# Nanobody variants against bacterial ribosomal protein uL22

The target was the bacterial large ribosomal subunit protein uL22.

Target sequence: MECKAILKHVRLSPKKIQRYLNMVRGADIEMAVAKLETKKTPAAIAIKKLINSAAAQGSGKLFVKTIFATPGPALKRMRPGPFGRANMYKRRSSHITVALSETEKKK

Starting nanobody, numbered sequentially rather than by an antibody scheme: EVQLVESGGGLVQPGGSLTLSCAASGFDIDNNLMAWYRQAPGKKRELVAQIVAHFYTEYMKSVKGRFTISRDNAKNSVYLQMNSLRAEDTAVYYCAAMAQETQKMYWGQGTLVTVSS

The two are predicted to dock like this:
Amino acid sequence: MECKAILKHVRLSPKKIQRYLNMVRGADIEMAVAKLETKKTPAAIAIKKLINSAAAQGSGKLFVKTIFATPGPALKRMRPGPFGRANMYKRRSSHITVALSETEKKK
Amino acid sequence: EVQLVESGGGLVQPGGSLTLSCAASGFDIDNNLMAWYRQAPGKKRELVAQIVAHFYTEYMKSVKGRFTISRDNAKNSVYLQMNSLRAEDTAVYYCAAMAQETQKMYWGQGTLVTVSS
């Protein structure tokens, strides 16, 4: 059984999410959750919930084996421009994918 | 050093099928992102399919339902099964990998797929 989960449509770019992923990659679940709880940001809260969702699929001591942020669809938005003209722009989003393992990665 | 070697390209009739293979060396595909890209003449290189954390797959809209990405960790290889091929699928196909720790992309040299009646 593999403990795995994905969170789609996170309203941050993969680059901005990467620092949180680096904090938890390879860590056991208890350590990963503790590290994310210190940040208090919506992204950290979402990643914590994602990890816990994956962990609920298994039992025993689990480690973050693989965690990636990949680009999601850009959302087109309108904003007022000069002289009442509307401008189009895109908001970036990400998908976060996690897989847990019962084996701690060494070396 | 990392090497990605594609094979399986060739000439095929519309409606036909091909299987592309990518053998990786110097790189463990299990914990990393693997992908196929393609580039047609005069067009930008575009993502065709990717497999993330060995289980999450994504496809470009025009190939969804026709192409399947898969991996074989024992052979450290990634595959692209291409069915119901169309002339618009003609391109050089590239195997690509992204290491999760560094976010560095690695590229193969490409294999040509030609779909022509």

Nothing was measured in a laboratory; all structures and outcomes were computed predictions.

## Asn31 to Tyr and His54 to Ser

Predicted affinity improved with Asn31 to Tyr and His54 to Ser. In the binder's CDR1 loop, Asn31 had rested against target Lys65 and hydrogen-bonded to Thr66. Tyrosine gave up that bond but lay against both residues and target Lys105, plausibly because a ring offers more packing surface. In CDR2, Ser54 lost histidine's faint contact with target Ala99, and binder Ala53 left target Thr66. Neither edit could be credited alone. This mutant became the template, the best design so far and the basis for further edits.

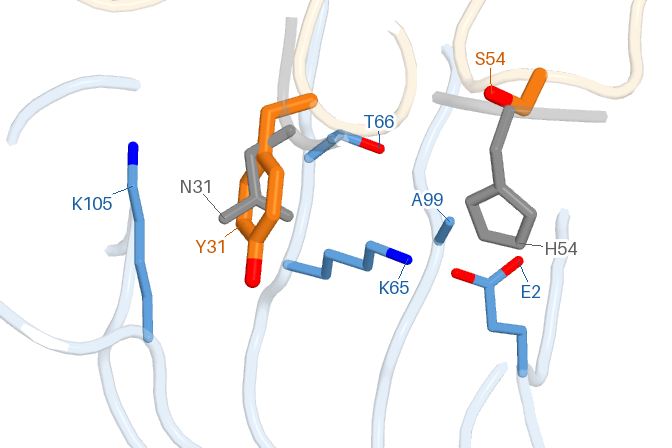
Asn31 to Tyr and His54 to Ser, with old side chains gray, new ones orange, and target Lys65, Thr66, Ala99 and Lys105 blue. The close-ups each come from a single predicted structure, whose polar contacts are dashed; the discussion ignores those that don't recur across predictions.

## Tyr31 to Asp and Gln100 to Glu

When Tyr31 to Asp and Gln100 to Glu were examined, modelled binding was greatly diminished. In CDR3, Gln100 had hydrogen-bonded to target Arg25 and the backbone of Lys65 and Ile67. The mutant could not be placed reliably. Glutamate lacks glutamine's side-chain hydrogen-bond donor, which may have mattered, as may the loss of the Tyr31 ring.

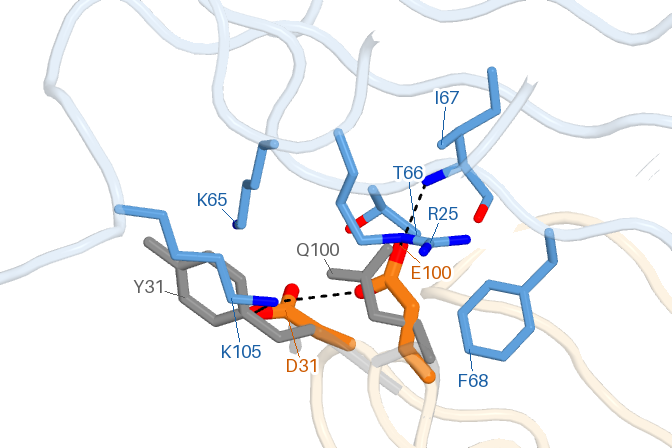
Tyr31 to Asp and Gln100 to Glu, with target Arg25, Lys65, Ile67 and Lys105.

## Phe55 to Glu and Tyr56 to Phe

The mutant with Phe55 to Glu and Tyr56 to Phe was predicted to bind less avidly than the template. In CDR2, Glu55 formed a salt bridge with target Lys4 but lost phenylalanine's contact with Thr97. Phe56 left target Lys8 and His95, kept Ile6, and met Lys4, Ala5 and Thr97. The binder shifted and lost packing against target Thr66 and Thr70, which the salt bridge apparently could not offset.

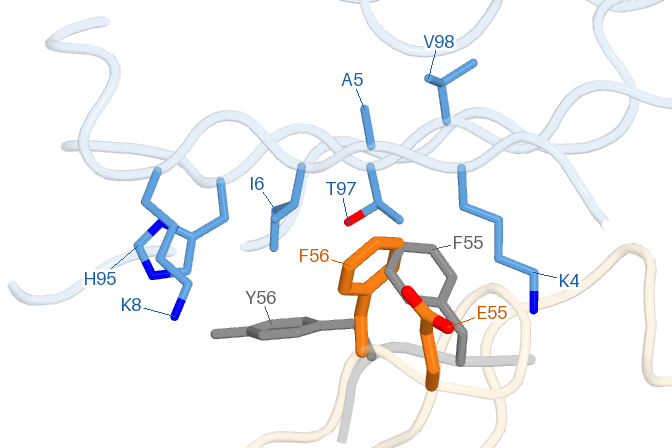
Phe55 to Glu and Tyr56 to Phe, with target Lys4, Ile6, Lys8, His95 and Thr97.

## Glu101 to Gln

With Glu101 to Gln on the binder, computed affinity roughly matched the template's. The CDR3 glutamate had leaned on target Arg25, whereas glutamine only grazed Asn22 and Arg25. The negative charge therefore seemed dispensable, and the edit was not kept.

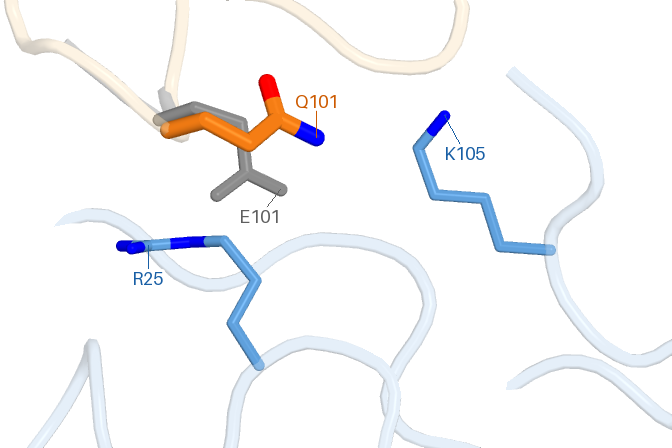
Glu101 to Gln, with target Arg25 and Lys105.

## Tyr31 to Ser and Gln100 to Tyr

Relative to the template, Tyr31 to Ser with Gln100 to Tyr sharply lowered predicted affinity. No dependable complex emerged. Serine was probably too short to cover target Lys65, Thr66 and Lys105, while tyrosine may have been unable to reproduce glutamine's hydrogen bonds to the target backbone.

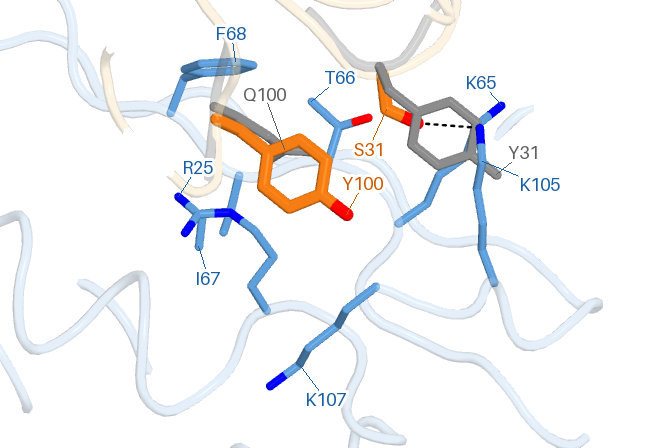
Tyr31 to Ser and Gln100 to Tyr, with target Arg25, Lys65, Thr66 and Phe68.

## Gln50 to Ile and Glu58 to Thr

For Gln50 to Ile with Glu58 to Thr, binding was expected to fall steeply. Both sat in CDR2, where Gln50 had made no consistent target contact and Glu58 had only brushed target Pro71 and His95. The mutant's placement was uncertain, and these sparse contacts did not explain the loss.

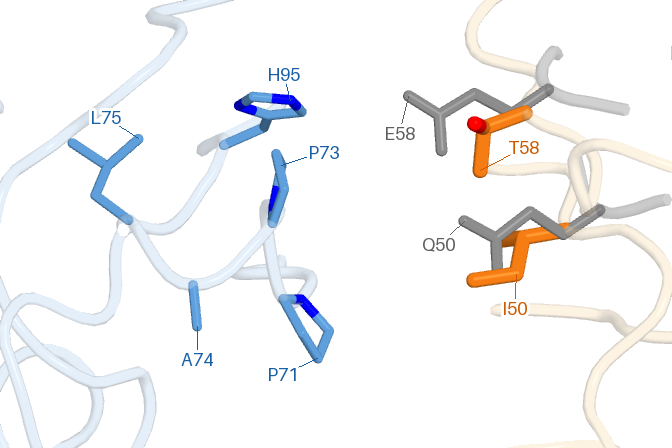
Gln50 to Ile and Glu58 to Thr, with target Pro71, Pro73 and His95.

## Tyr31 to Ser and Glu58 to Phe

Predicted affinity was severely compromised by Tyr31 to Ser with Glu58 to Phe. The edits removed the ring lying against target Lys65, Thr66 and Lys105 and put a bulky hydrophobic group at a marginal contact. Without a trustworthy bound structure, either remained a possible cause.

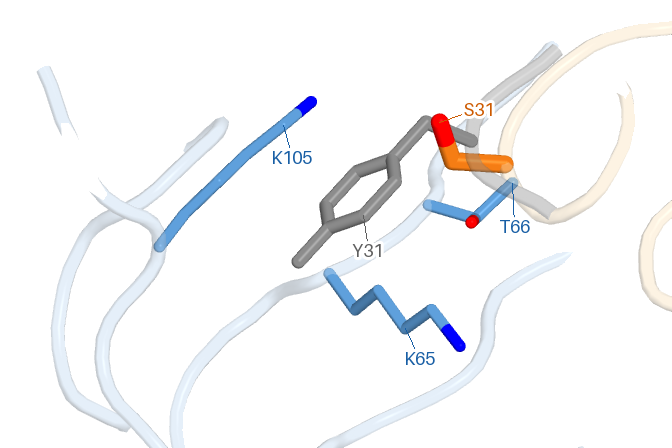
Tyr31 to Ser, with target Lys65, Thr66 and Lys105.

## Ala99 to Trp and Gln103 to Tyr

When Ala99 to Trp and Gln103 to Tyr were examined, modelled binding was essentially unaffected. In CDR3, Trp99 skimmed target Phe68, where alanine had made no lasting contact. Tyr103 kept glutamine's packing against target Gln18 and added hydrogen bonds to it and the Ala69 backbone. The backbone of binder Glu101 also bonded to target Gln18, but binder Val52 lost target Thr70. The extra hydrogen bonds brought no net gain, and the template was retained.

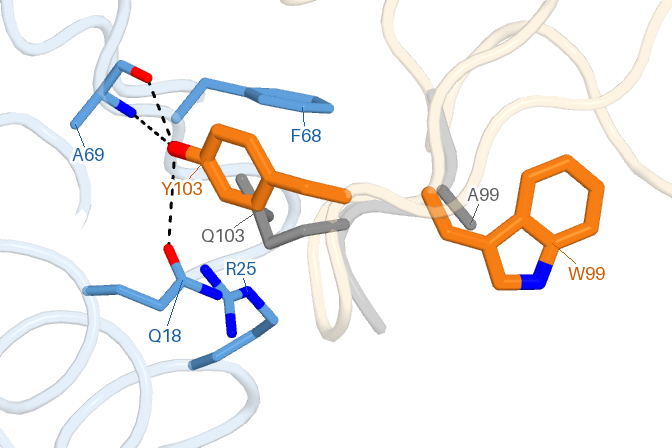
Ala99 to Trp and Gln103 to Tyr, with target Gln18, Phe68 and Ala69.

## Tyr56 to Pro and Gln100 to Glu

The mutant with Tyr56 to Pro and Gln100 to Glu was predicted to bind far less avidly than the template. It had no well-defined position on the target. Proline removed the ring that had covered target Ile6, Lys8 and His95, and glutamate removed a likely hydrogen-bond donor to the target backbone, so both CDR2 and CDR3 may have suffered.

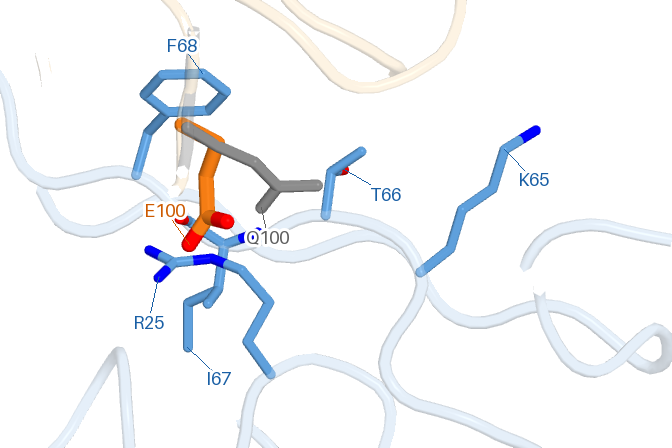
Gln100 to Glu, overlaid on the template's pose, with target Arg25, Lys65 and Ile67.

## Phe55 to Gln and Met98 to Ile

With Phe55 to Gln and Met98 to Ile on the binder, computed affinity decreased greatly. Phe55 had contacted target Lys4 and Thr97, and Met98 in CDR3 had rested on target Phe68. New contacts could not be assigned, but polar glutamine and shorter, branched isoleucine may each have packed less well.

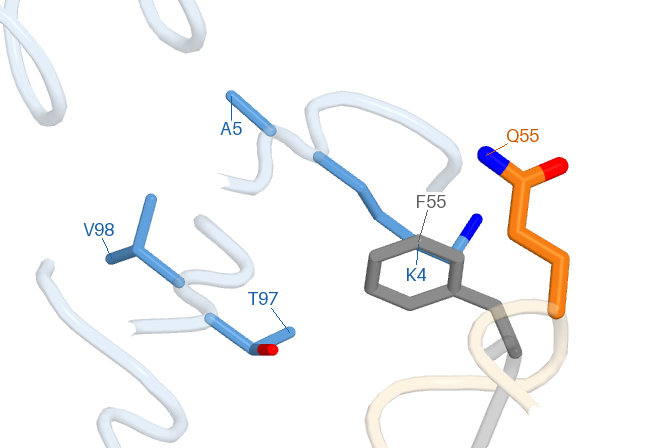
Phe55 to Gln, with target Lys4, Ala5, Thr97 and Val98.

## Phe55 to Asp and Tyr56 to Gln

Relative to the template, Phe55 to Asp with Tyr56 to Gln greatly lowered predicted affinity. The two rings had covered target Lys4, Ile6, Lys8, His95 and Thr97, and no convincing complex formed without them. This suggested that smaller polar groups suited the patch poorly despite its lysines.

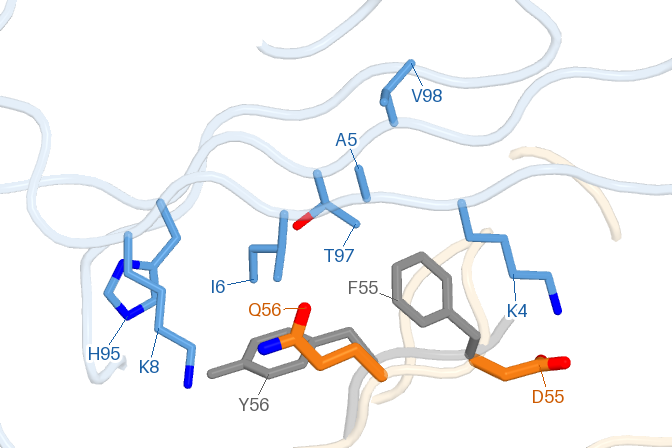
Phe55 to Asp and Tyr56 to Gln, overlaid on the template's pose, with target Lys4, Ile6 and Lys8.

## Tyr56 to Leu

For Tyr56 to Leu, binding was expected to fall sharply. Replacing the ring that lay against target Ile6, Lys8 and His95 was enough to leave the binder's placement unresolved. Because leucine is hydrophobic, the site appeared to need a broad, flat side chain rather than just a nonpolar one.

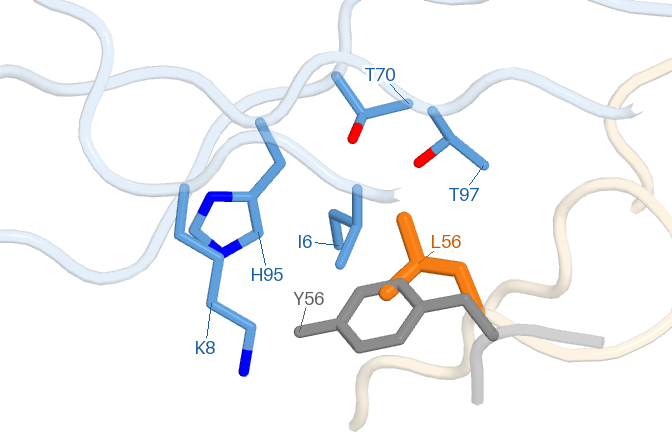
Tyr56 to Leu, with target Ile6, Lys8 and His95.

## Tyr56 to Phe

Predicted affinity was practically unaltered by Tyr56 to Phe. Phenylalanine preserved the contacts with target Ile6, Lys8 and His95, and binder Glu101 gained a salt bridge to target Lys105. The hydroxyl thus seemed unnecessary, which pointed to Glu55 as the likely liability when it accompanied Phe56 earlier. The template was unchanged.

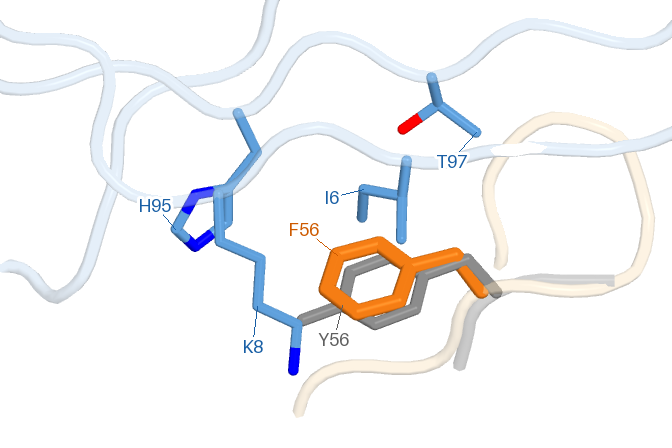
Tyr56 to Phe, with target Ile6, Lys8, His95 and Thr97.

## Asn32 to Gly

When Asn32 to Gly was examined, modelled binding was enhanced. Both residues at this CDR1 position made only glancing contact with target Phe68, so the contacts did not explain the gain. The mutant became the template.

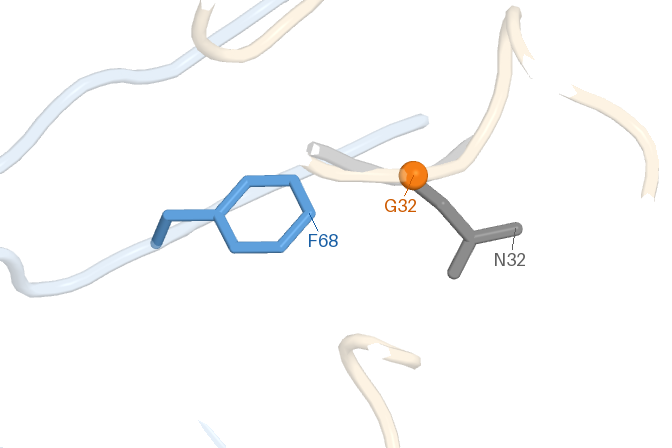
Asn32 to Gly, with target Phe68.

## Tyr31 to Asp and Gln100 to Glu, with Gly32

The mutant with Tyr31 to Asp and Gln100 to Glu was predicted to bind far less avidly than the new template. Again, no reliable arrangement was found. Gly32 apparently could not compensate for losing the ring beside target Lys65 and Lys105 together with the amide bonded to the target backbone.

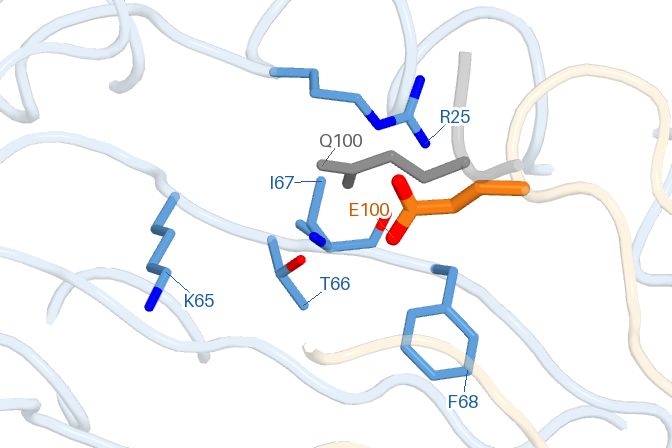
Gln100 to Glu, with target Arg25, Lys65, Thr66, Ile67 and Phe68.

## Gly32 to Tyr and Phe55 to Trp

With Gly32 to Tyr and Phe55 to Trp on the binder, computed affinity increased over the template's. Tyr32, like glycine, scarcely met target Phe68. Trp55 kept phenylalanine's contacts with target Lys4, Ala5 and Thr97, added Ile6, and hydrogen-bonded to the Val98 backbone. Binder Ala53 also gained contact with target Phe68. Tryptophan's larger ring system and NH donor offered a plausible explanation, although neither edit was tested alone. Both were kept.

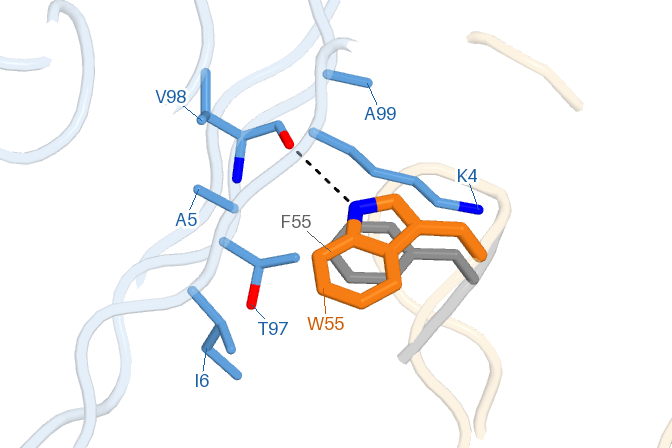
Phe55 to Trp, with target Lys4, Ala5, Ile6, Thr97 and Val98.

## The final design and the target's preferences

The best design carried Tyr31, Tyr32, Ser54 and Trp55. It was predicted to bind far better than the starting nanobody, with a confidently modelled interface.

Final sequence: EVQLVESGGGLVQPGGSLTLSCAASGFDIDYYLMAWYRQAPGKKRELVAQIVASWYTEYMKSVKGRFTISRDNAKNSVYLQMNSLRAEDTAVYYCAAMAQETQKMYWGQGTLVTVSS

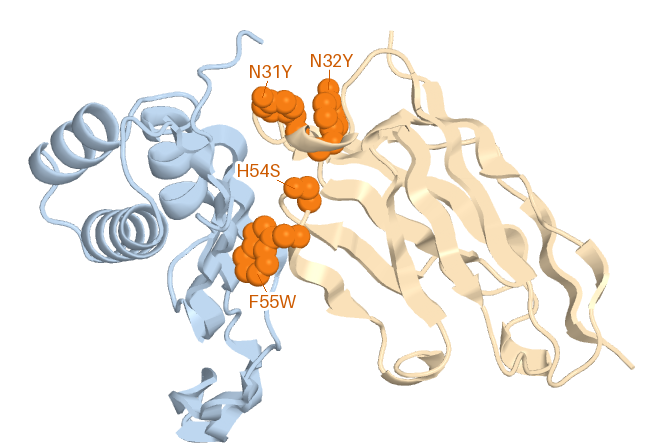
The final complex, with the target pale blue, the binder pale orange and side chains that differ from the start as orange spheres.

The predictions favored aromatic binder residues against the target's strands: tyrosine at 31 beside target Lys65 and Thr66, tryptophan at 55 across target Lys4, Ala5, Ile6 and Thr97, and tyrosine or phenylalanine at 56 against target Ile6 and Lys8. They also favored keeping binder Gln100, which bonded to target Arg25 and the backbone of Lys65 and Ile67. Of these positions, only 56 was edited alone. At binder position 32, glycine was preferred to asparagine, and tyrosine was accommodated alongside Trp55.

In the final model, binder Leu33, Val52, Ala53 and Met98 supplied nonpolar packing around target Phe68, and binder Asp30 formed a salt bridge with target Lys65.

The predictions disfavored leucine at binder position 56, along with paired edits that removed the rings at 31, 55 or 56 or replaced Gln100 or Glu58. Every mutant that added acidic residues fared worse despite the nearby target lysines, so preserving ring packing and hydrogen bonds to the target backbone appeared more useful than matching charge.